# Nanobody mutations at the surface of ribosomal protein uL24

An arginine on a strand of large ribosomal subunit protein uL24 is the landmark of this site, meeting both CDR1 and CDR2 of the starting nanobody. CDR3 lies along another strand, where a lysine sits between two glutamates. All structures and binding effects described here come from computation, not measurement.

Target sequence: MSAGKRKFHIKAGDTVYVVAGKEKGKTGKVLRIDRDAEKAFVEKLNIIKRHSRPTQKNPGGGIIEKEAGIHVSNLMLYDSEGGKPAKVGYRIGEDGGKERYNKKTGKEI

Starting nanobody (VHH, 125 residues): QVQLVESGGGSVQAGGSLRLSCAASGNTSSLLTMGWFRQGPGKEREGVASIYTFNGRTYYTDSVKGRFTISQDNAKNTIYLQMNSLKPEDTAMYFCAGADGIVRTALDPDAYDYWGRGTQVTVSS

Here is the predicted structure of the unmutated complex.
């Protein structure tokens, strides 16, 4: 059992704020976390467009669109009610399990 | 590294049914889009059905609507293709494919990053 297992400050379902890179300043909902690549797939962000190969059906090719992952180091939790990014803390909840909370407001996230 | 392994192909008479399976292994957390593609003799690879693994939304090419159903079991990292009312024109090599992220052009094979080796489906008259 690894005692040094890395904790991500965000998880699936969170609204996040992009703090760096081409999507800086935007927000979106986390759909999934890829822990191995340390990336979050955030709805409607990091849209990649490229030309698809010509085919008989589409001789000029088409446009491929997909939403790619954003490295978690570029993301902060977004407090939608306060309209700003939030710092994340951890504490033991009433059920004895670990819970995340907004360090500034004290509210469970 | 993502590996995709298809199974369930075979020969069947027209009107019959087959169920294909595709098990994903390796770093599968990024596979938000998966699908089935097919390639008949002398034809280009075409999309058959796809699914978003995070919400279960599906897409189908017109020629299979009402006959084929894509589904998933996320606990097993597996997608399925239930093929009913099979026709000779459904004869093809069927490929499982997966993509990192959400593919908006869900039946375009160029949008997919990972491919299985294929499983043959043959439908006789």
């Amino acid at each position: 059992m690894s005692a040094g297992k890395r904790k991500f400050h965000i998880k699936a379902g969170d609204t996040v704020y992009v703090v760096a890179g081409k999507e800086k300043g935007k927000t979106g909902k986390v759909l999934r976390i890829d822990r191995d690549a340390e990336k979050a797939f955030v709805e409607k962000l990091n849209i990649i467009k490229r030309h698809s190969r010509p085919t008989q059906k589409n001789p000029g090719g088409g446009i491929i669109e997909k939403e790619a992952g954003i490295h978690v180091s570029n993301l902060m939790l977004y407090d939608s009610e306060g309209g700003k990014p939030a710092k994340v803390g951890y504490r033991i909840g009433e059920d004895g399990g670990k819970e995340r909370y907004n360090k500034k407001t004290g509210k469970e996230i | 590294q993502v590996q995709l392994v298809e199974s369930g192909g075979g020969s069947v008479q027209a009107g019959g049914s087959l169920r294909l399976s595709c098990a994903a292994s390796g770093n599968t957390s990024s596979l938000l889009t998966m699908g089935w593609f097919r390639q008949g003799p002398g034809k280009e690879r075409e999309g058959v059905a796809s699914i978003y693994t995070f919400n279960g939304r599906t897409y189908y090419t017109d020629s299979v609507k009402g006959r084929f159903t894509i589904s998933q079991d996320n606990a097993k990292n597996t997608i399925y293709l239930q093929m009913n009312s099979l026709k000779p024109e459904d004869t093809a090599m069927y490929f499982c494919a997966g993509a990192d992220g959400i593919v908006r052009t869900a039946l375009d094979p160029d949008a997919y990053d990972y491919w299985g080796r294929g499983t043959q489906v043959t439908v006789s008259s």

Numbering runs sequentially along each chain and follows no antibody scheme. Mutations are always in the binder, and each trial modifies the working design, meaning the best design so far.

## Trial 1: I102N+D110K

The thing to know about I102N+D110K is that it is predicted to weaken the interaction greatly. The variant has no reliable pose. In the starting design, CDR3 Ile102 rests against target Glu67, with their backbones hydrogen bonded, and CDR3 Asp110 forms a salt bridge with target Arg53. Lysine would face that arginine with a like charge, while asparagine offers less hydrophobic surface. Either could be costly.

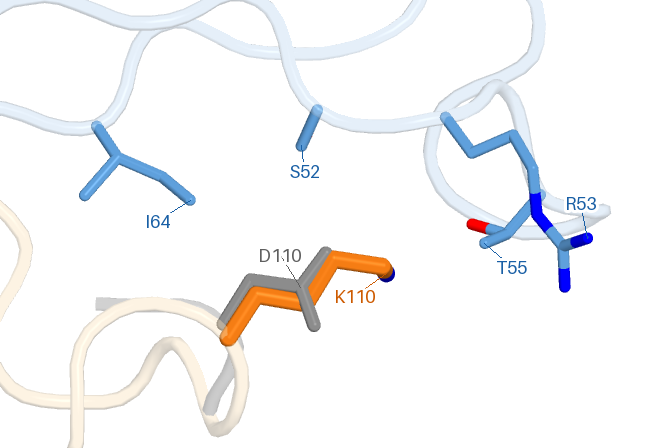
D110K near target Ser52, Arg53, Thr55 and Ile64, with the old side chain gray, the new one orange and target residues blue. Only one of the repeated predictions is pictured each time, with dashes for its possible hydrogen bonds; a bond that most other predictions lack is treated as absent in the text.

## Trial 2: L32D+T53I

For L32D+T53I, the computed binding verdict is strongly unfavorable. CDR1 Leu32 ordinarily lies against target Arg32 and Phe41, and CDR2 Thr53 hydrogen bonds to the same arginine. The variant cannot be placed with confidence, perhaps because it puts a charge beside an aromatic ring and removes the threonine hydroxyl.

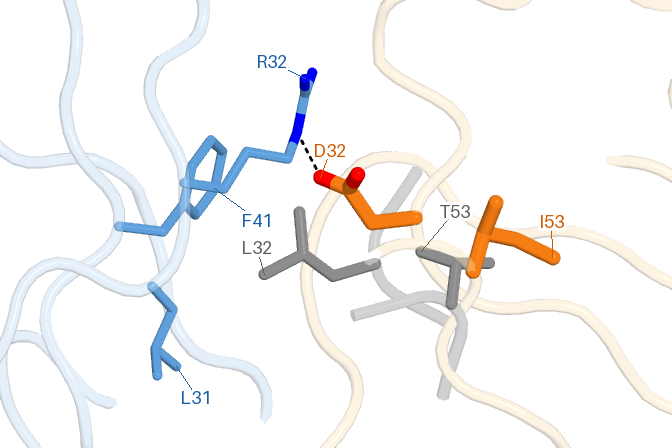
L32D+T53I beside target Leu31, Arg32 and Phe41.

## Trial 3: T53G+D110N

Introducing T53G+D110N is expected to lower binding sharply. Glycine strips binder position 53 of the side chain that reaches target Arg32. Asparagine keeps the shape of binder Asp110 but lacks the charge that pairs with target Arg53. Both losses are plausible causes, though no dependable model emerges to separate them.

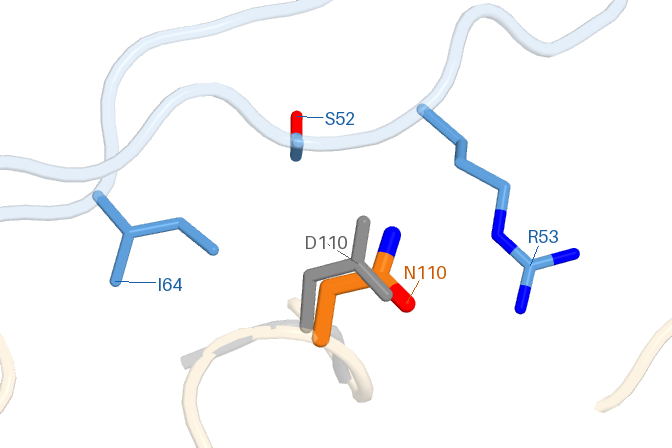
D110N with target Ser52, Arg53 and Ile64.

## Trial 4: L32D+T105N

Predicted affinity after L32D+T105N stands far below that of the working design, and the pose is uncertain. CDR3 Thr105 only grazes target Ile63, Ile64 and Glu65. Suspicion therefore falls on replacing binder Leu32 with a charge beside target Phe41, a change shared with trial 2 but not tested alone.

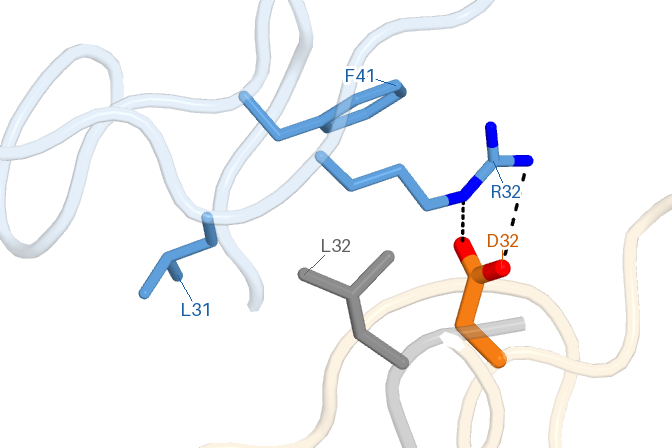
L32D next to target Leu31, Arg32 and Phe41.

## Trial 5: L31I+R104K

With L31I+R104K, modelled binding deteriorates relative to the working design. CDR1 position 31 keeps its backbone hydrogen bond to target Arg32. CDR3 Arg104 forms salt bridges with target Glu65 and Glu67 and leans on target Ile47, whereas lysine retains only packing and a backbone hydrogen bond with Glu65. Positive charge alone seems insufficient here, possibly because a single amino group cannot span the glutamates.

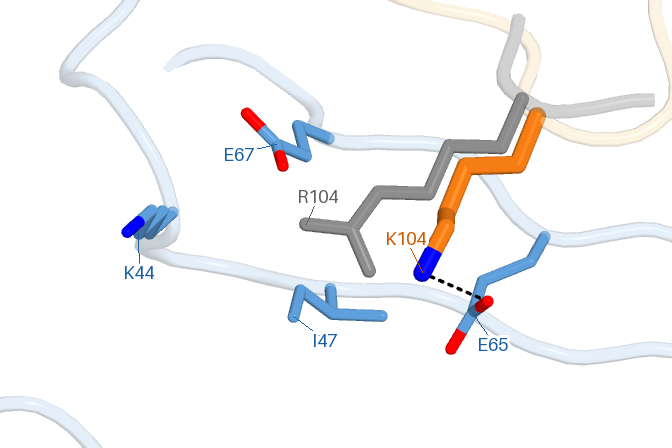
R104K among target Lys44, Ile47, Glu65 and Glu67.

## Trial 6: G101V+D113N

The G101V+D113N variant is predicted to bind much less avidly than the working design. CDR3 Gly101 sits at the margin of target Phe41 and Glu67, where valine might crowd the loop or restrict its backbone. Asparagine at CDR3 position 113 gives up the charge that pairs with target Lys66. Without a trustworthy pose, both explanations remain tentative.

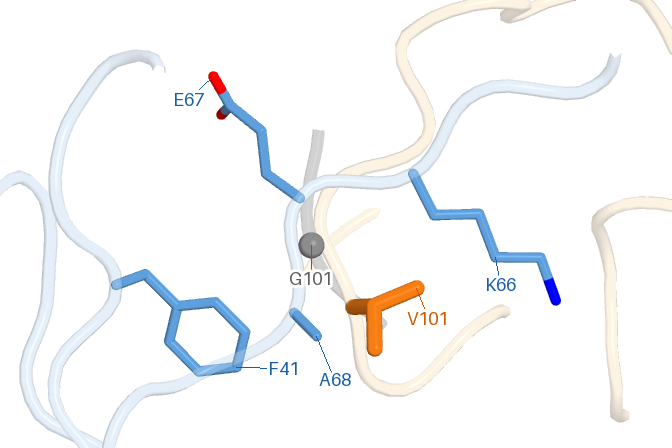
G101V near target Phe41, Lys66, Glu67 and Ala68.

## Trial 7: R104H+D110E

The main point about R104H+D110E is that it strengthens the predicted interaction. Binder His104 replaces the salt bridges to target Glu65 and Glu67 with hydrogen bonds, keeping the backbone pairing with Glu65 but losing contact with target Ile47. Binder Glu110 still touches target Ser52 and Ile64 and makes a backbone hydrogen bond with target Arg50, but its links to target Arg53 are absent in this model.

The contacts do not readily explain the gain, although histidine does preserve polar bonds to both glutamates. Both mutations enter the working design.

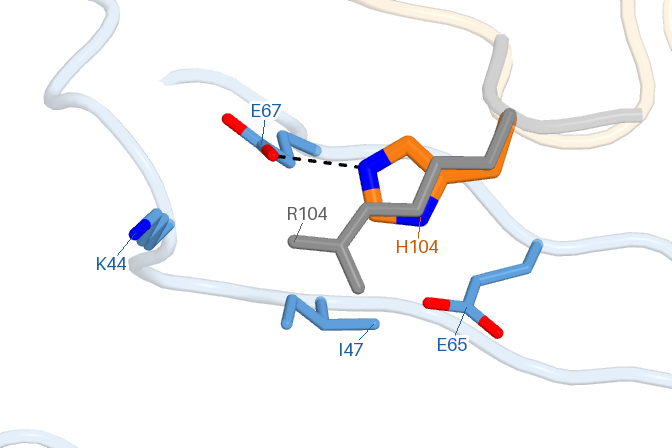
R104H among target Lys44, Ile47, Glu65 and Glu67.

## Trial 8: N27K+S30M

Looking at N27K+S30M, the predicted verdict is heavily unfavorable. In CDR1 of the working design, Asn27 touches target Asp36 and Ser30 touches target Phe41. Lysine and methionine look like reasonable partners for those residues, yet the variant finds no convincing pose. The earlier contacts leave this result unexplained.

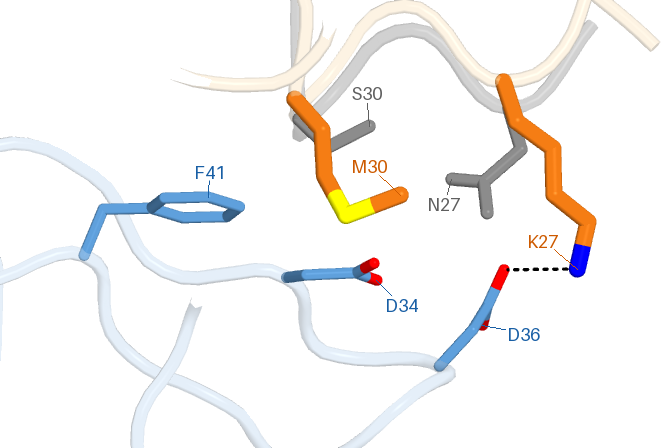
N27K+S30M by target Asp34, Asp36 and Phe41.

## Trial 9: L31Y+F54M

Introducing L31Y+F54M lowers computed binding by a wide margin and leaves the placement unresolved. Binder Leu31 bonds to target Arg32 through the backbone, and a bulky tyrosine could shift that loop. CDR2 Phe54 rests on target Leu31, a hydrophobic contact that flexible methionine may reproduce poorly.

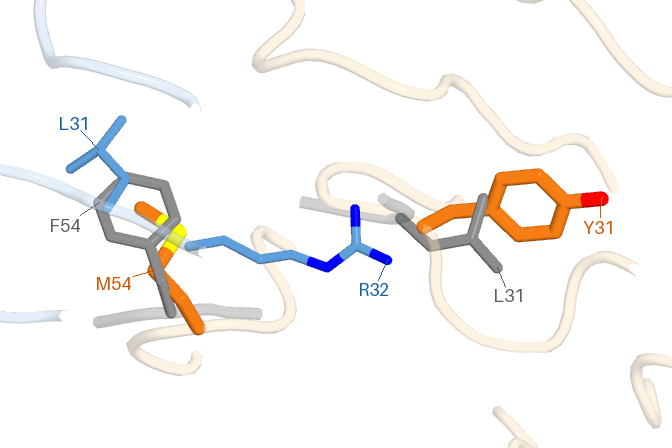
L31Y+F54M alongside target Leu31 and Arg32.

## Trial 10: S29D+D113E

After S29D+D113E, predicted affinity stands above that of the working design. Binder Glu113 keeps the salt bridge to target Lys66, and its extra length may ease the geometry. CDR1 Asp29 touches target Asp34 as serine did, now bringing like charges together, while neighboring binder Ser30 gains a hydrogen bond to Asp34. That bond may help offset the repulsion, but neither mutation can be credited separately. Both are carried forward.

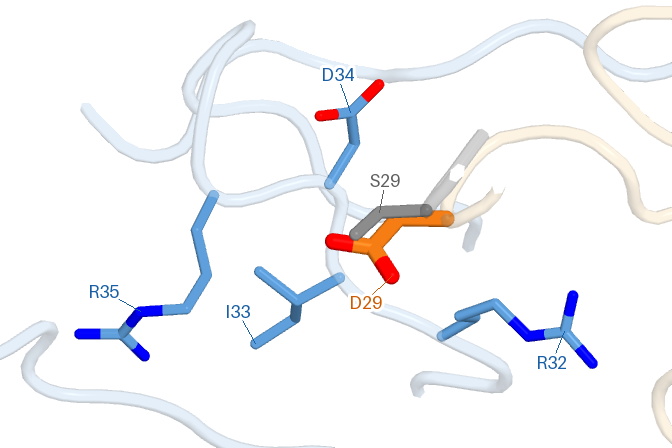
S29D near target Arg32, Ile33, Asp34 and Arg35.

## Trial 11: S30K+I102D

For S30K+I102D, modelled binding falls steeply relative to the working design, with no credible pose. Lysine replaces the binder serine that hydrogen bonds to target Asp34, although it could in principle pair with that acid. The likelier problem is aspartate at binder position 102, which exchanges hydrophobic packing on target Glu67 for a like charge.

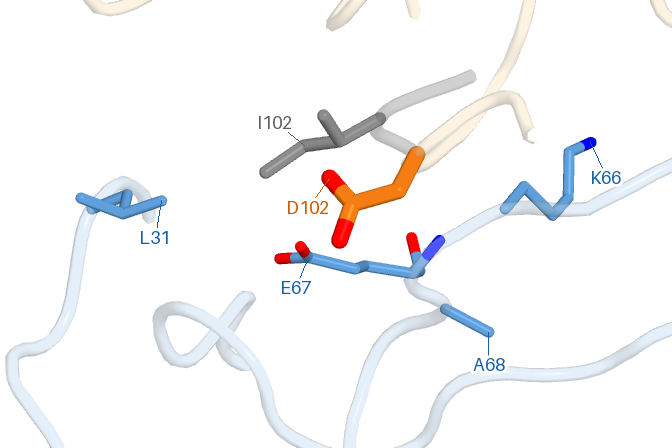
I102D overlaid on the working design's pose, with target Leu31, Lys66, Glu67 and Ala68.

## Trial 12: N27L+S30T

The N27L+S30T variant is expected to bind far less avidly than the working design. By now, binder Asn27 and Ser30 both hydrogen bond to target Asp34. Leucine has no polar side chain to do so, and threonine keeps the hydroxyl but adds a branch that may misalign it. The variant's pose is too uncertain to check either idea.

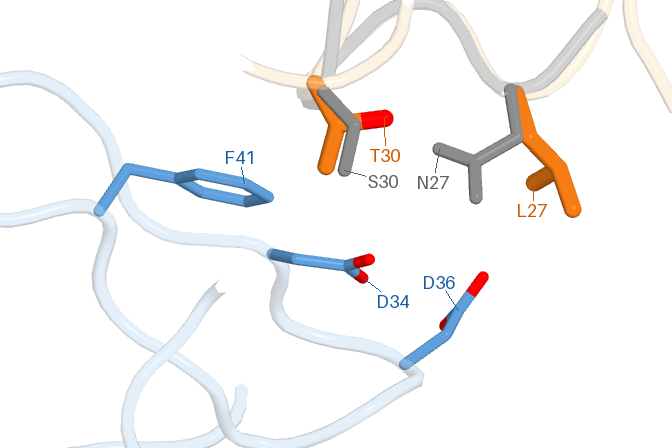
N27L+S30T by target Asp34, Asp36 and Phe41.

## Trial 13: L32T+E113D

What matters about L32T+E113D is that it weakens the interaction in the prediction. Binder Thr32 still touches target Phe41 but no longer reaches target Arg32, while binder Asp113 retains the salt bridge to target Lys66.

Elsewhere, binder Ser30 loses target Asp34 and Phe41, and binder Ala111 loses target Ile64. Binder Asp29 and Phe54 gain contacts with target Arg32, evidently without compensating. The smaller threonine may let CDR1 settle differently, though the shorter acid at 113 could also contribute.

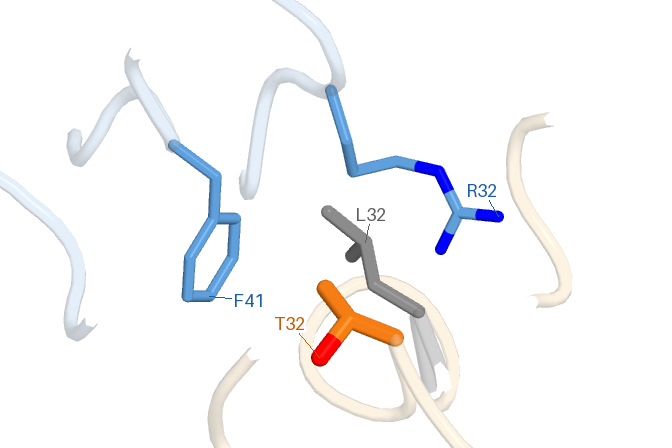
L32T with target Arg32 and Phe41.

## Trial 14: T53W+T105I

On T53W+T105I, the computed verdict is deeply unfavorable, and no clear binding arrangement emerges. Tryptophan swaps the small hydroxyl-bearing side chain facing target Arg32 for a large ring. Isoleucine at binder position 105 might suit target Ile63 and Ile64, but any benefit is hidden. As in trials 2 and 3, losing binder Thr53 is a plausible cause.

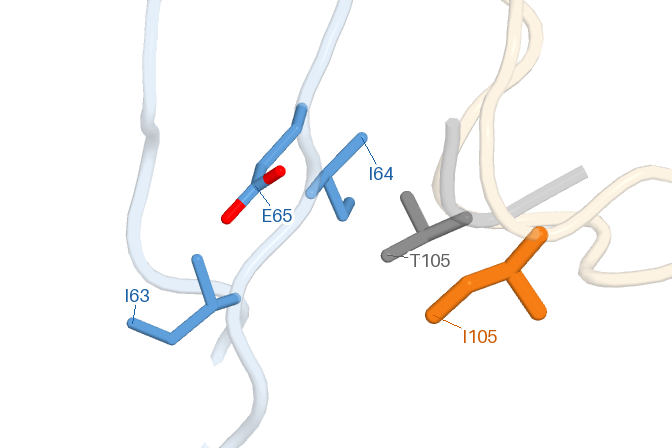
T105I beside target Ile63, Ile64 and Glu65.

## Trial 15: S30R+V103L

Introducing S30R+V103L is predicted to raise binding. Binder Arg30 trades the serine's hydrogen bond to target Asp34 and its contact with target Phe41 for packing and a salt bridge with Asp34. Binder Asp29 no longer crowds that acid and gains a backbone hydrogen bond to target Arg32. CDR3 Leu103 rests on target Lys66, as valine did.

A salt bridge between framework Glu46 and target Lys57 disappears. Better charge matching around target Asp34 may outweigh that loss, although the leucine could help too. Both mutations join the working design.

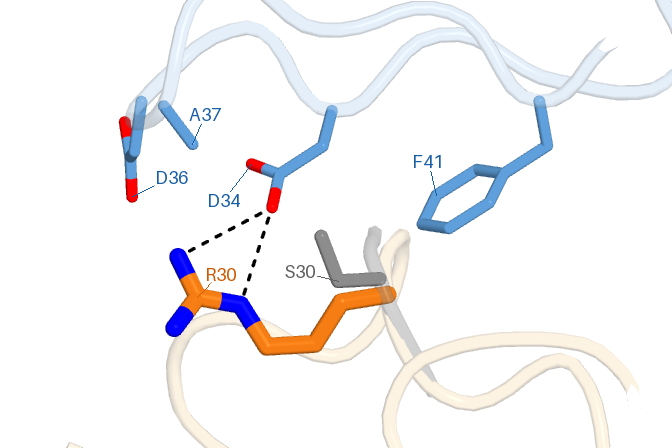
S30R near target Asp34, Asp36, Ala37 and Phe41.

## Trial 16: F54Y+H104F

Computed affinity after F54Y+H104F lies well below that of the working design, with no settled pose. Binder His104 at this stage touches target Ile47 and hydrogen bonds to target Glu65 and Glu67. Phenylalanine offers a ring without the nitrogens for those bonds. Tyrosine at binder position 54 also adds a hydroxyl near hydrophobic target Leu31, which may carry its own cost.

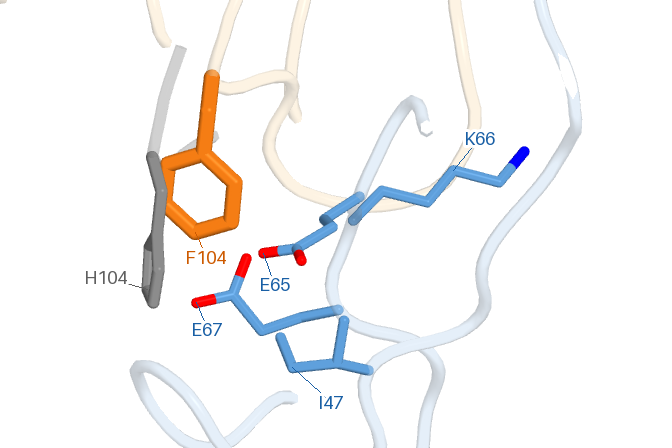
H104F with target Ile47, Glu65, Lys66 and Glu67.

## Trial 17: D29L+T105K

With D29L+T105K, predicted binding deteriorates severely and the model becomes unreliable. Leucine could in principle keep the backbone hydrogen bond from binder position 29 to target Arg32, and binder Thr105 makes only glancing contact. The known contacts offer little explanation, though altered loop shape is possible.

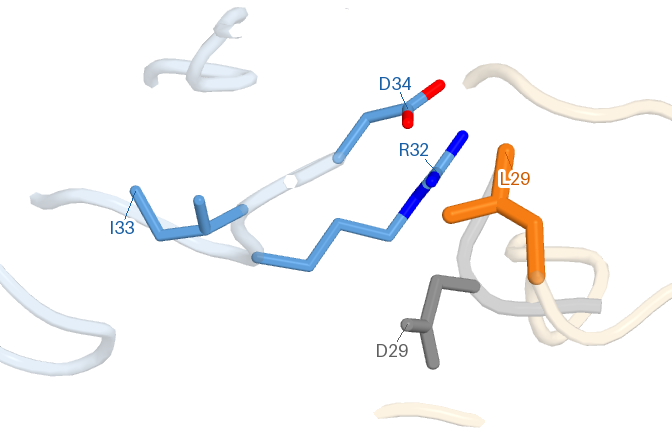
D29L next to target Arg32, Ile33 and Asp34.

## Trial 18: H104Y+E113Q

The H104Y+E113Q variant is modelled as binding much less avidly than the working design, and its position is doubtful. Tyrosine can donate a hydrogen bond, but its hydroxyl may lie too far out to replace the binder histidine between target Glu65 and Glu67. Glutamine removes the charge that pairs with target Lys66, echoing trial 6.

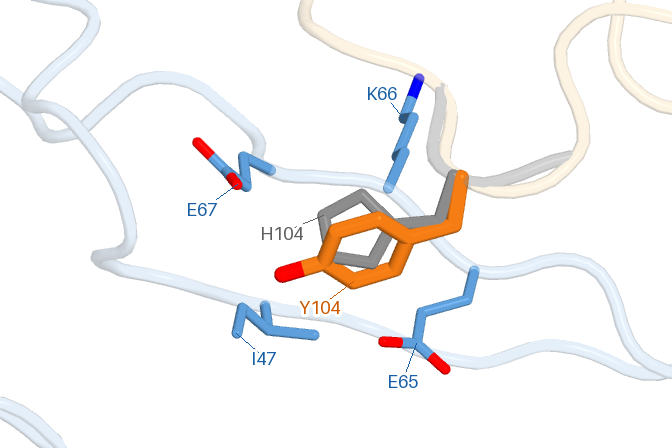
H104Y overlaid on the working design's pose, with target Ile47, Glu65, Lys66 and Glu67.

## The resulting design

The best design overall comes from trial 15 and carries S29D+S30R+V103L+R104H+D110E+D113E. Its predicted binding is far better than that of the start, and its interface is modelled with confidence. In this model, binder Glu110 does form a salt bridge with target Arg53.

Final sequence: QVQLVESGGGSVQAGGSLRLSCAASGNTDRLLTMGWFRQGPGKEREGVASIYTFNGRTYYTDSVKGRFTISQDNAKNTIYLQMNSLKPEDTAMYFCAGADGILHTALDPEAYEYWGRGTQVTVSS

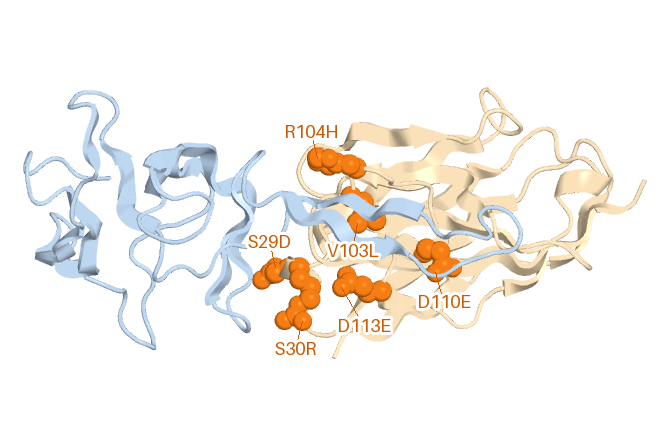
The final complex, with the target pale blue, the binder pale orange and side chains that differ from the start as orange spheres.

## What uL24 wants from a binder

Around target Arg32, the predictions favor backbone hydrogen bonds from binder positions 29 and 31, a small hydroxyl-bearing Thr53, and hydrophobic Leu32 reaching target Phe41. Binder Phe54 covers target Leu31. Near target Asp34 and Asp36, the preferred binder combination is Asn27, Asp29 and Arg30.

Along the strand from target Glu65 to Glu67, the models favor backbone pairing by binder positions 102 and 104, hydrophobic side chains at 102 and 103, and a residue at 104 that engages both glutamates, with histidine in the best design. Binder positions 110 and 113 appear to need acids, both glutamates in that design, facing target Arg53 and Lys66. Framework Glu44 adds contact with the target loop from Thr55 to Lys57.

The predictions argue against neutralizing or reversing the acids at binder positions 110 and 113, putting polar side chains at 32 or 102, replacing Thr53, or using lysine, phenylalanine or tyrosine at 104. Because every trial pairs two mutations, these preferences for single positions remain inferences.